Side-chain changes in a nanobody against a glutaredoxin domain-containing protein

The target is a glutaredoxin domain-containing protein from Bacillaceae.

Target sequence: MKITVYINPACNPCKALKHWLWKNNVEFIEKDVINDESAAQELRNLNVNFTPYTVIETADVKHEVSGTDIKKISEILSLDETVKGL

Starting nanobody, numbered sequentially along the chain: QVQLVESGGGLVQAGGSLRLSCAASGRTSSLKAIGWFRRAPGKEREFVATIDFSDDLTFYTDSVKGRFTISRDHAKNTVSLQMNSLRPEDTAVYYCAALDRSTGTSGPRAFNYWGQGTRVTVSA

This is the structural model for those sequences.
Amino acid sequence: MKITVYINPACNPCKALKHWLWKNNVEFIEKDVINDESAAQELRNLNVNFTPYTVIETADVKHEVSGTDIKKISEILSLDETVKGL
Amino acid sequence: QVQLVESGGGLVQAGGSLRLSCAASGRTSSLKAIGWFRRAPGKEREFVATIDFSDDLTFYTDSVKGRFTISRDHAKNTVSLQMNSLRPEDTAVYYCAALDRSTGTSGPRAFNYWGQGTRVTVSA
Repeated sequence: MKITVYINPACNPCKALKHWLWKNNVEFIEKDVINDESAAQELRNLNVNFTPYTVIETADVKHEVSGTDIKKISEILSLDETVKGL
Repeated sequence: QVQLVESGGGLVQAGGSLRLSCAASGRTSSLKAIGWFRRAPGKEREFVATIDFSDDLTFYTDSVKGRFTISRDHAKNTVSLQMNSLRPEDTAVYYCAALDRSTGTSGPRAFNYWGQGTRVTVSA
């Protein structure tokens, strides 16, 4: 399982999402679309122009979650397999 | 590339306070976060607190929330952990750790530089 989060460092919803991920012991790839042009281009290729944006890749499925939809992210992580507690 | 040195450990009675300090040296411009972990006797090392350098966002494990405060001194390149209302279960070796942003990974398991640790003992 691979979790990628696109963020803007000045974005309060981004900070809220990061806080939840850290509290729940979730490892993620953090991509700063302000200071990393490659990250910005990745987000444009997804047709997304806002942050935060989360991409969760499992063995069979790619999930994309807009904003701080923590309920949706939690459901994806629970449905796919147990990721907490490592 | 990066050296971390902890200080401020010691013996304190329950209800007391200690302030730990972590001095970072070497190639510190690439650091994304500095945090604290602890290892109690016979237990695995656990995450305690961190501060993210990009947005000054702080994160705490639940057992220390409201009692411990992590802070950064930009001028001295140090990170401190103020530990208040200490309990015997806080007894551990406390490690400073740093997260290098070049890995791209965040979270408690992503830290890649470690100090040698400072011992904290909280007596009943």

Every structure here is modeled, so read each effect on binding as a prediction rather than a measurement.

Step 1. If you make S54D+R109S in the starting binder, our first reference, predicted binding stays put. Position 54 in CDR2 has no steady contact as serine or aspartate. In CDR3, Arg109 only grazes target Asn25, Glu27 and Leu86, and serine still grazes Glu27, so there seems little to lose. The reference stands.

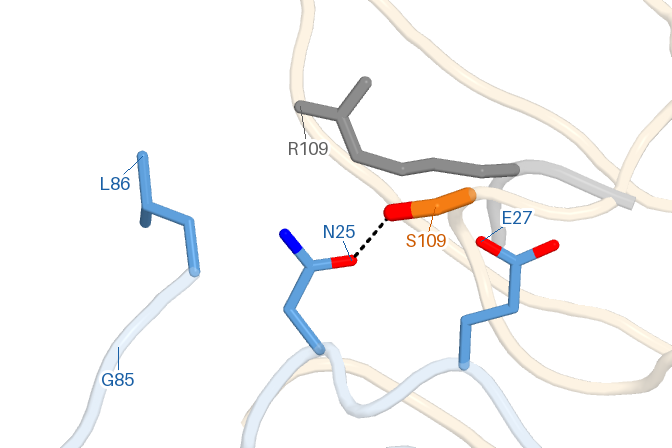
R109S near target Asn25, Glu27 and Leu86, with the old side chain gray, the new one orange and target residues blue. Dashes in these pictures mark polar contacts in a single prediction; the description keeps to bonds found in a majority of the models.

Step 2. Basically, R109T moves predicted binding nowhere. Threonine replaces the arginine's glancing contacts with a hydrogen bond to target Glu27. Such a bond may do little more than replace one to water, and the change is not kept.

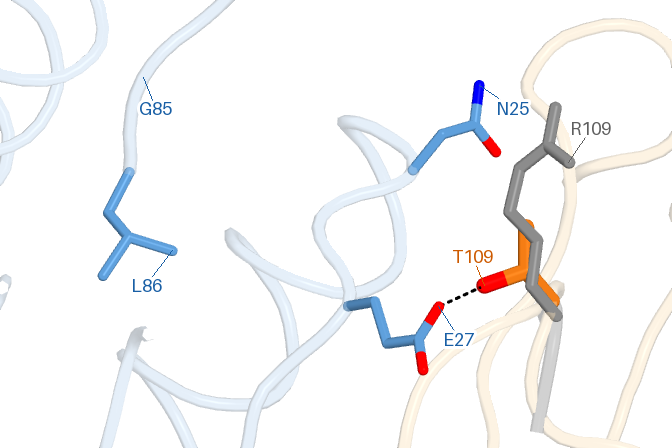
R109T near target Asn25, Glu27 and Leu86.

Step 3. Note that P108L+F111P weakens predicted affinity. In the reference, both CDR3 residues rest against target Trp22, and Pro108 also meets target Asn25. The variant cannot be placed reliably on the target. Losing an aromatic ring and relocating a rigid proline could spoil this packing, but we cannot apportion the blame. Both changes are dropped.

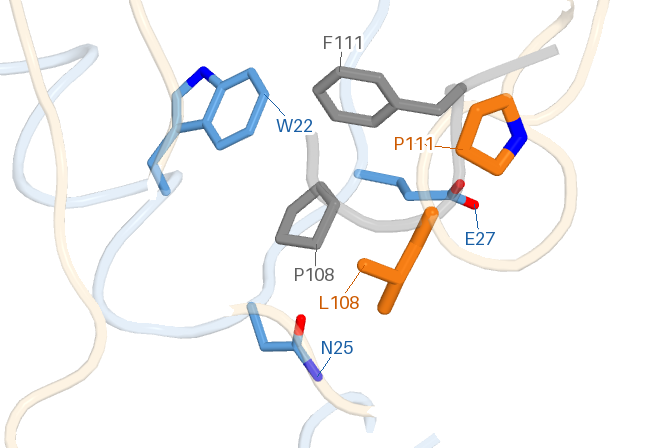
P108L+F111P laid onto the reference pose, with target Trp22, Asn25 and Glu27.

Step 4. We can flag F59Y+G104A as possibly neutral for predicted affinity. Tyrosine at CDR2 position 59 covers target Lys18, His19 and Trp22 as phenylalanine does. In CDR3, Ala104 loses glycine's backbone hydrogen bond to target Glu30, which also loses its salt bridge to binder Lys32 and its hydrogen bond to binder Ser106. The contacts do not explain why these losses cost so little. The reference stays.

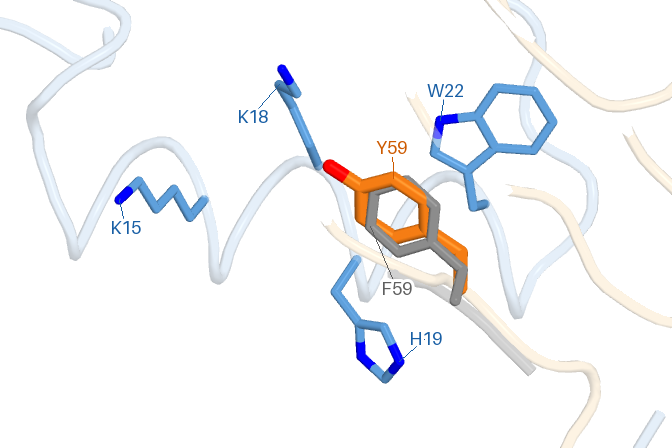
F59Y with target Lys15, Lys18, His19 and Trp22.

Step 5. What K32Y produces is weaker predicted binding. Lys32 in CDR1 forms a salt bridge with target Glu30 while sitting near the like charge of target Lys18. With tyrosine, no dependable pose emerges. Since step 4 loses that bridge without penalty, the ring's bulk may be part of the trouble. Lys32 stays.

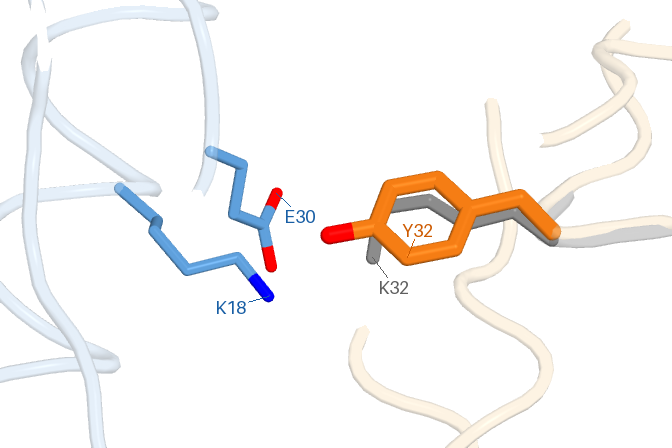
K32Y laid onto the reference pose, with target Lys18 and Glu30.

Step 6. Binding after S106L is predicted to be about unchanged. Both residues at this CDR3 position touch target Phe28 and share a backbone hydrogen bond with it. Leucine gives up serine's hydrogen bond to target Glu30 and instead packs against Glu30 and Trp22. The trade appears even, and we keep serine.

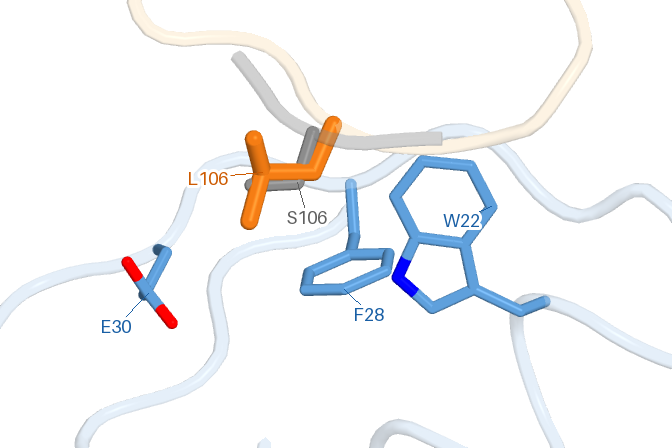
S106L with target Trp22, Phe28 and Glu30.

Step 7. If you make K32N+T50W, predicted binding goes down, and the binder's placement becomes uncertain. Asparagine lacks the charge that pairs Lys32 with target Glu30. Thr50 in CDR2 already touches target Trp22, so a much larger side chain may crowd it. Either change could be responsible, and neither is kept.

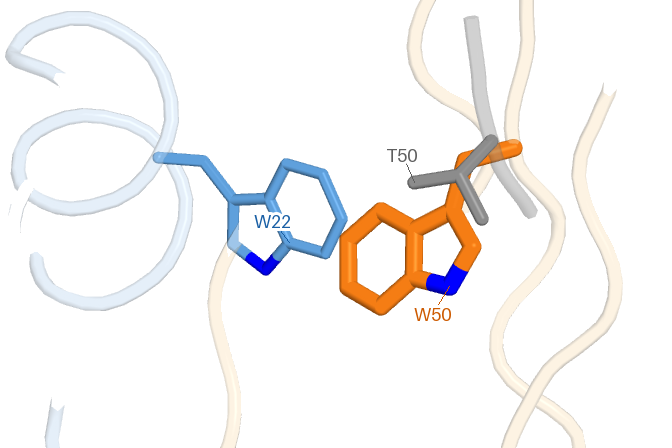
T50W with target Trp22.

Step 8. Basically, L57A leaves predicted binding where it is. Leu57 in CDR2 lies against target Lys15, whereas the shorter alanine makes no lasting contact. The salt bridge from binder Asp55 to target Lys18 also disappears. Neither contact seems essential in this background, but nothing is gained, so leucine stays.

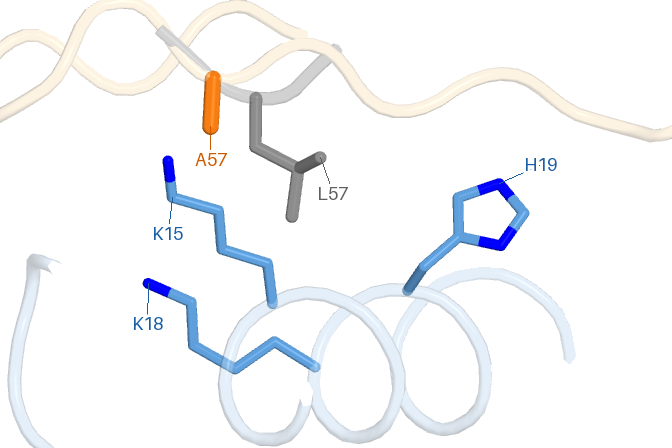
L57A with target Lys15, Lys18 and His19.

Step 9. Note that S106H+A110N improves predicted affinity, giving us a new reference. His106 preserves serine's contacts with target Phe28 and Glu30 and adds packing against Glu30, as suits a ring that can also hydrogen bond. Asn110 in CDR3, like alanine, only brushes target Glu27.

Elsewhere, binder Asp55 gains packing against target Pro9 and a backbone hydrogen bond to target Lys15. Binder Phe59 exchanges target Lys18 for Lys23, and binder Pro108 leaves target Asn25. This step alone cannot tell us which change earns the gain.

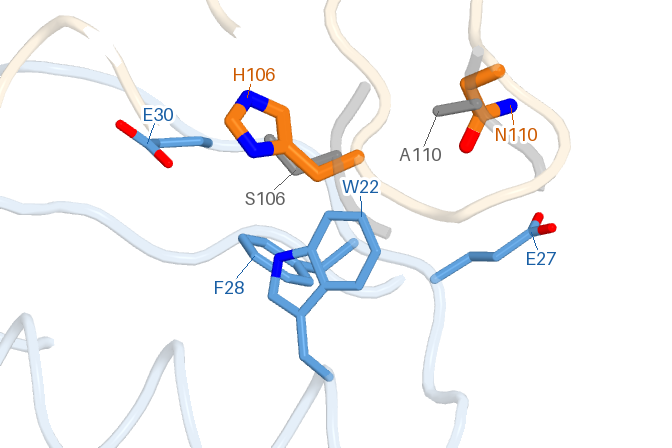
S106H+A110N with target Trp22, Glu27, Phe28 and Glu30.

Step 10. We can flag F59S+N110P for a large predicted loss of affinity. Phe59 spreads over target His19, Trp22 and Lys23, a helix surface that serine is too small to cover. Asn110 has little contact, but proline there could distort CDR3. The variant has no reliable pose to help separate these explanations, and it is dropped.

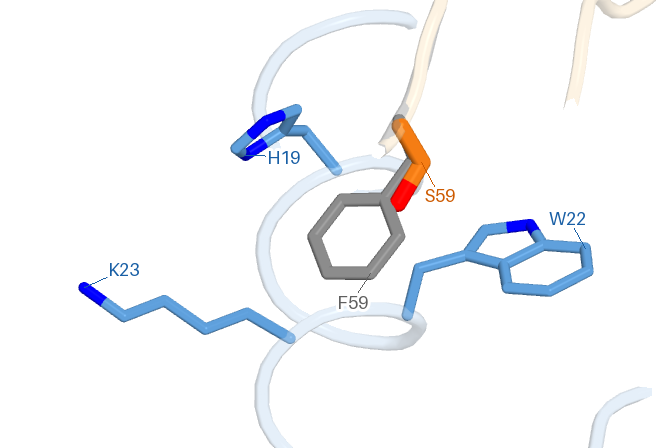
F59S laid onto the reference pose, with target His19, Trp22 and Lys23.

Step 11. What D56G produces is tighter predicted binding, and the variant becomes the reference. Asp56 in CDR2 has no steady contact, and glycine only skims target Lys15, so direct contacts do not explain the gain. Glycine may let the loop turn more comfortably, or ease repulsion among the binder's nearby aspartates.

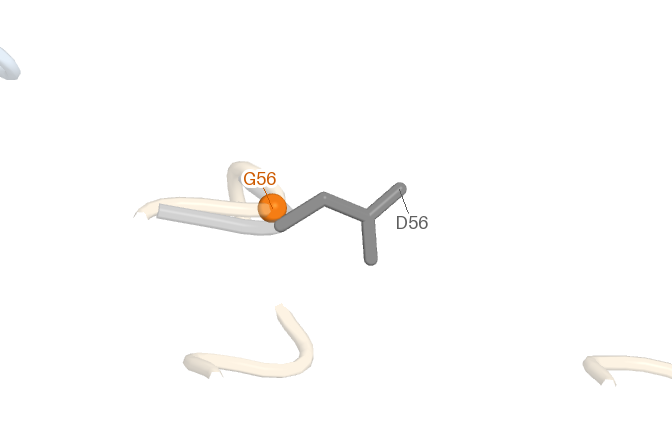
D56G, with no target residue close enough to be drawn.

Step 12. Binding after S54T+H106S is predicted to fall. Thr54 packs against target Pro9, which Ser54 only grazes. Ser106 holds on to target Phe28 but lacks histidine's packing and hydrogen bond with target Glu30. Binder Lys32 now packs against that glutamate, and binder Asp55 brings a like charge close to it. Poorer interactions around Glu30 are a plausible cause, though neither change is isolated. Both are discarded.

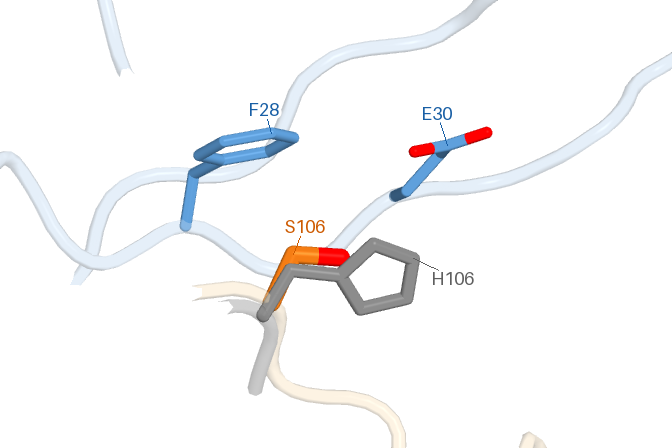
H106S with target Phe28 and Glu30.

Step 13. If you make N110A, predicted binding drops sharply, and no trustworthy pose remains. This single reversal shows that Asn110 matters in the current reference, so it stays. Its faint contact with target Glu27 cannot explain the effect; it may instead support the shape of CDR3.

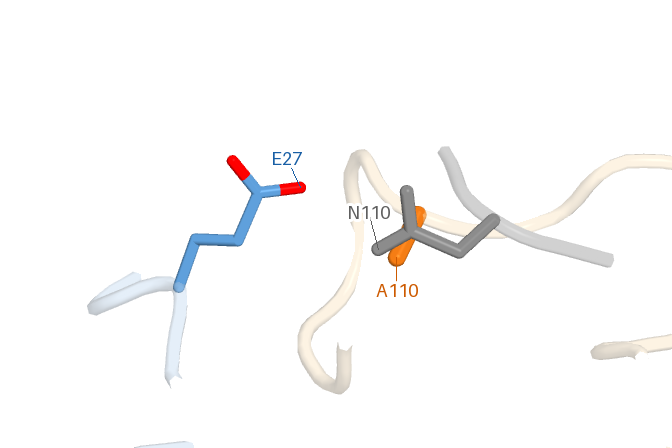
N110A with target Glu27.

Step 14. Basically, R109Y pushes predicted binding far down. In this reference, Arg109 forms a salt bridge with target Glu27. With tyrosine, the binder adopts a different pose, the ring lying against target Pro9 and Ala10. Compare steps 1 and 2: the position seems tolerant while arginine is loosely engaged, and sensitive once the bridge forms. Arg109 stays.

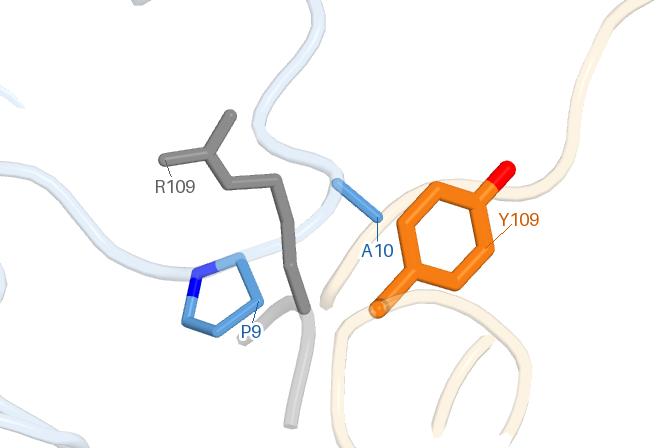
R109Y with target Pro9 and Ala10, the old binder laid onto the new pose.

Step 15. Note that N110Q greatly weakens predicted affinity. Glutamine, one methylene longer, packs against target Glu27 and hydrogen bonds to it, where asparagine hardly reaches. The added contact does not explain the loss, which again suggests that asparagine's particular geometry suits the loop. We keep Asn110.

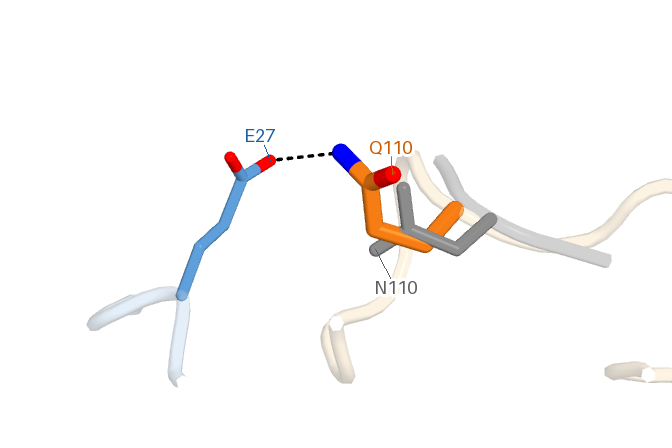
N110Q with target Glu27.

Step 16. We can flag H106I for a large predicted gain in affinity, and it becomes the reference. Isoleucine keeps the packing and backbone hydrogen bond with target Phe28, gives up target Glu30 and reaches target Trp22. A hydrophobic side chain plausibly suits these two aromatic rings. Yet leucine reaches both in step 6 without benefit, so isoleucine's branching near the backbone, which favors strand geometry, or the changes adopted since may also matter.

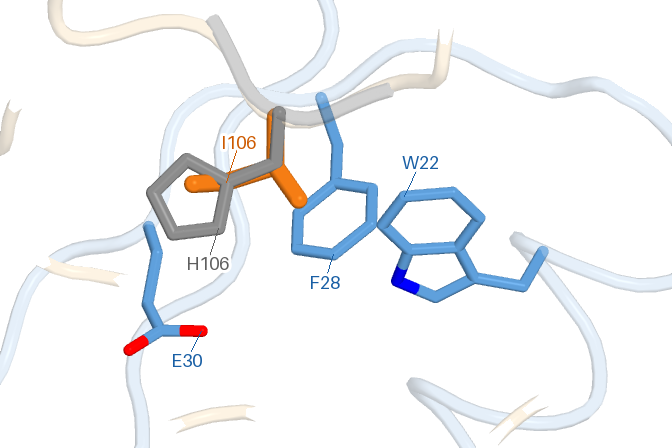
H106I with target Trp22, Phe28 and Glu30.

Step 17. What D55T produces is much weaker predicted binding. Asp55 in CDR2 touches target Pro9, makes a backbone hydrogen bond to Lys15 and pairs with Lys18. With neutral, branched threonine, the model finds no convincing placement. Step 8 loses the salt bridge harmlessly in an earlier background, so the whole set of contacts, or the loop's shape, may count alongside charge. Asp55 stays.

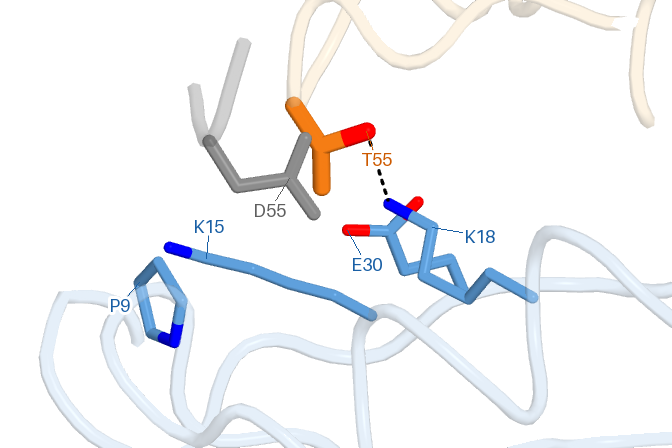
D55T with target Pro9, Lys15, Lys18 and Glu30.

Step 18. Binding after I106S is predicted to be greatly reduced. Serine retains the backbone bond and packing with target Phe28 but loses target Trp22, and new packing of binder Lys32 against target Glu30 evidently does not compensate. Because the backbone bond survives, the advantage appears to lie in the isoleucine side chain, which we keep.

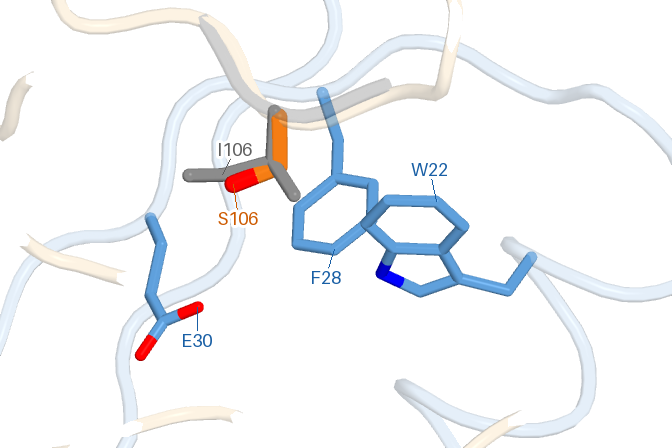
I106S with target Trp22, Phe28 and Glu30.

Step 19. If you make R109Q, predicted binding falls steeply. Glutamine is polar but uncharged, and the salt bridge to target Glu27 dwindles to a passing touch. The pose shifts, and binder Leu57 comes away from target Lys15. As in step 14, the charge pair appears to help hold the binder's orientation, and Arg109 stays.

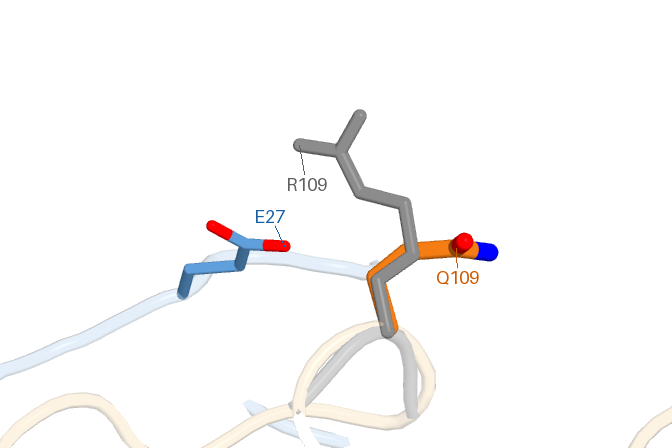
R109Q with target Glu27.

The best design overall is the reference from step 16. It carries D56G+S106I+A110N relative to the start and is predicted to bind far better, with a confidently modeled interface.

Final sequence: QVQLVESGGGLVQAGGSLRLSCAASGRTSSLKAIGWFRRAPGKEREFVATIDFSDGLTFYTDSVKGRFTISRDHAKNTVSLQMNSLRPEDTAVYYCAALDRSTGTIGPRNFNYWGQGTRVTVSA

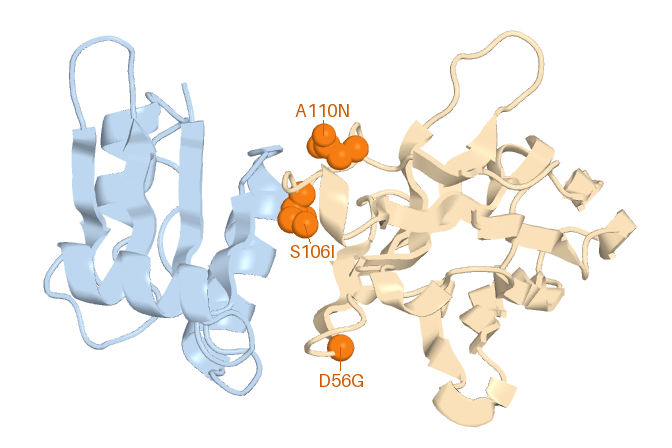
The whole final complex, with the target pale blue, the binder pale orange and side chains that differ from the start as orange spheres.

The predictions favor a binder that surrounds target Trp22 with largely nonpolar surface, supplied here by framework Phe47, CDR2 Thr50 and Phe59, and CDR3 Ile106, Pro108 and Phe111. At binder position 106 they favor isoleucine, touching target Trp22 and Phe28 while its backbone bonds to Phe28. At position 59 an aromatic ring appears suitable, though it is varied only alongside other changes.

Around this core, the favored design matches charges: binder Asp52 and Asp55 with target Lys18, binder Lys32 with target Glu30, and binder Arg109 with target Glu27. The predictions also favor binder Gly56 and Asn110, which hardly touch the target and may act through loop shape.

They disfavor tyrosine at binder position 32, threonine at 55, alanine or glutamine at 110 and, once the other favored residues are in place, serine at 106 or an uncharged residue at 109. Paired changes that strip the ring from 59 or 111, or put tryptophan at 50, also fare poorly. An added contact is not enough by itself, and a change tolerated in one background needs checking again in the next.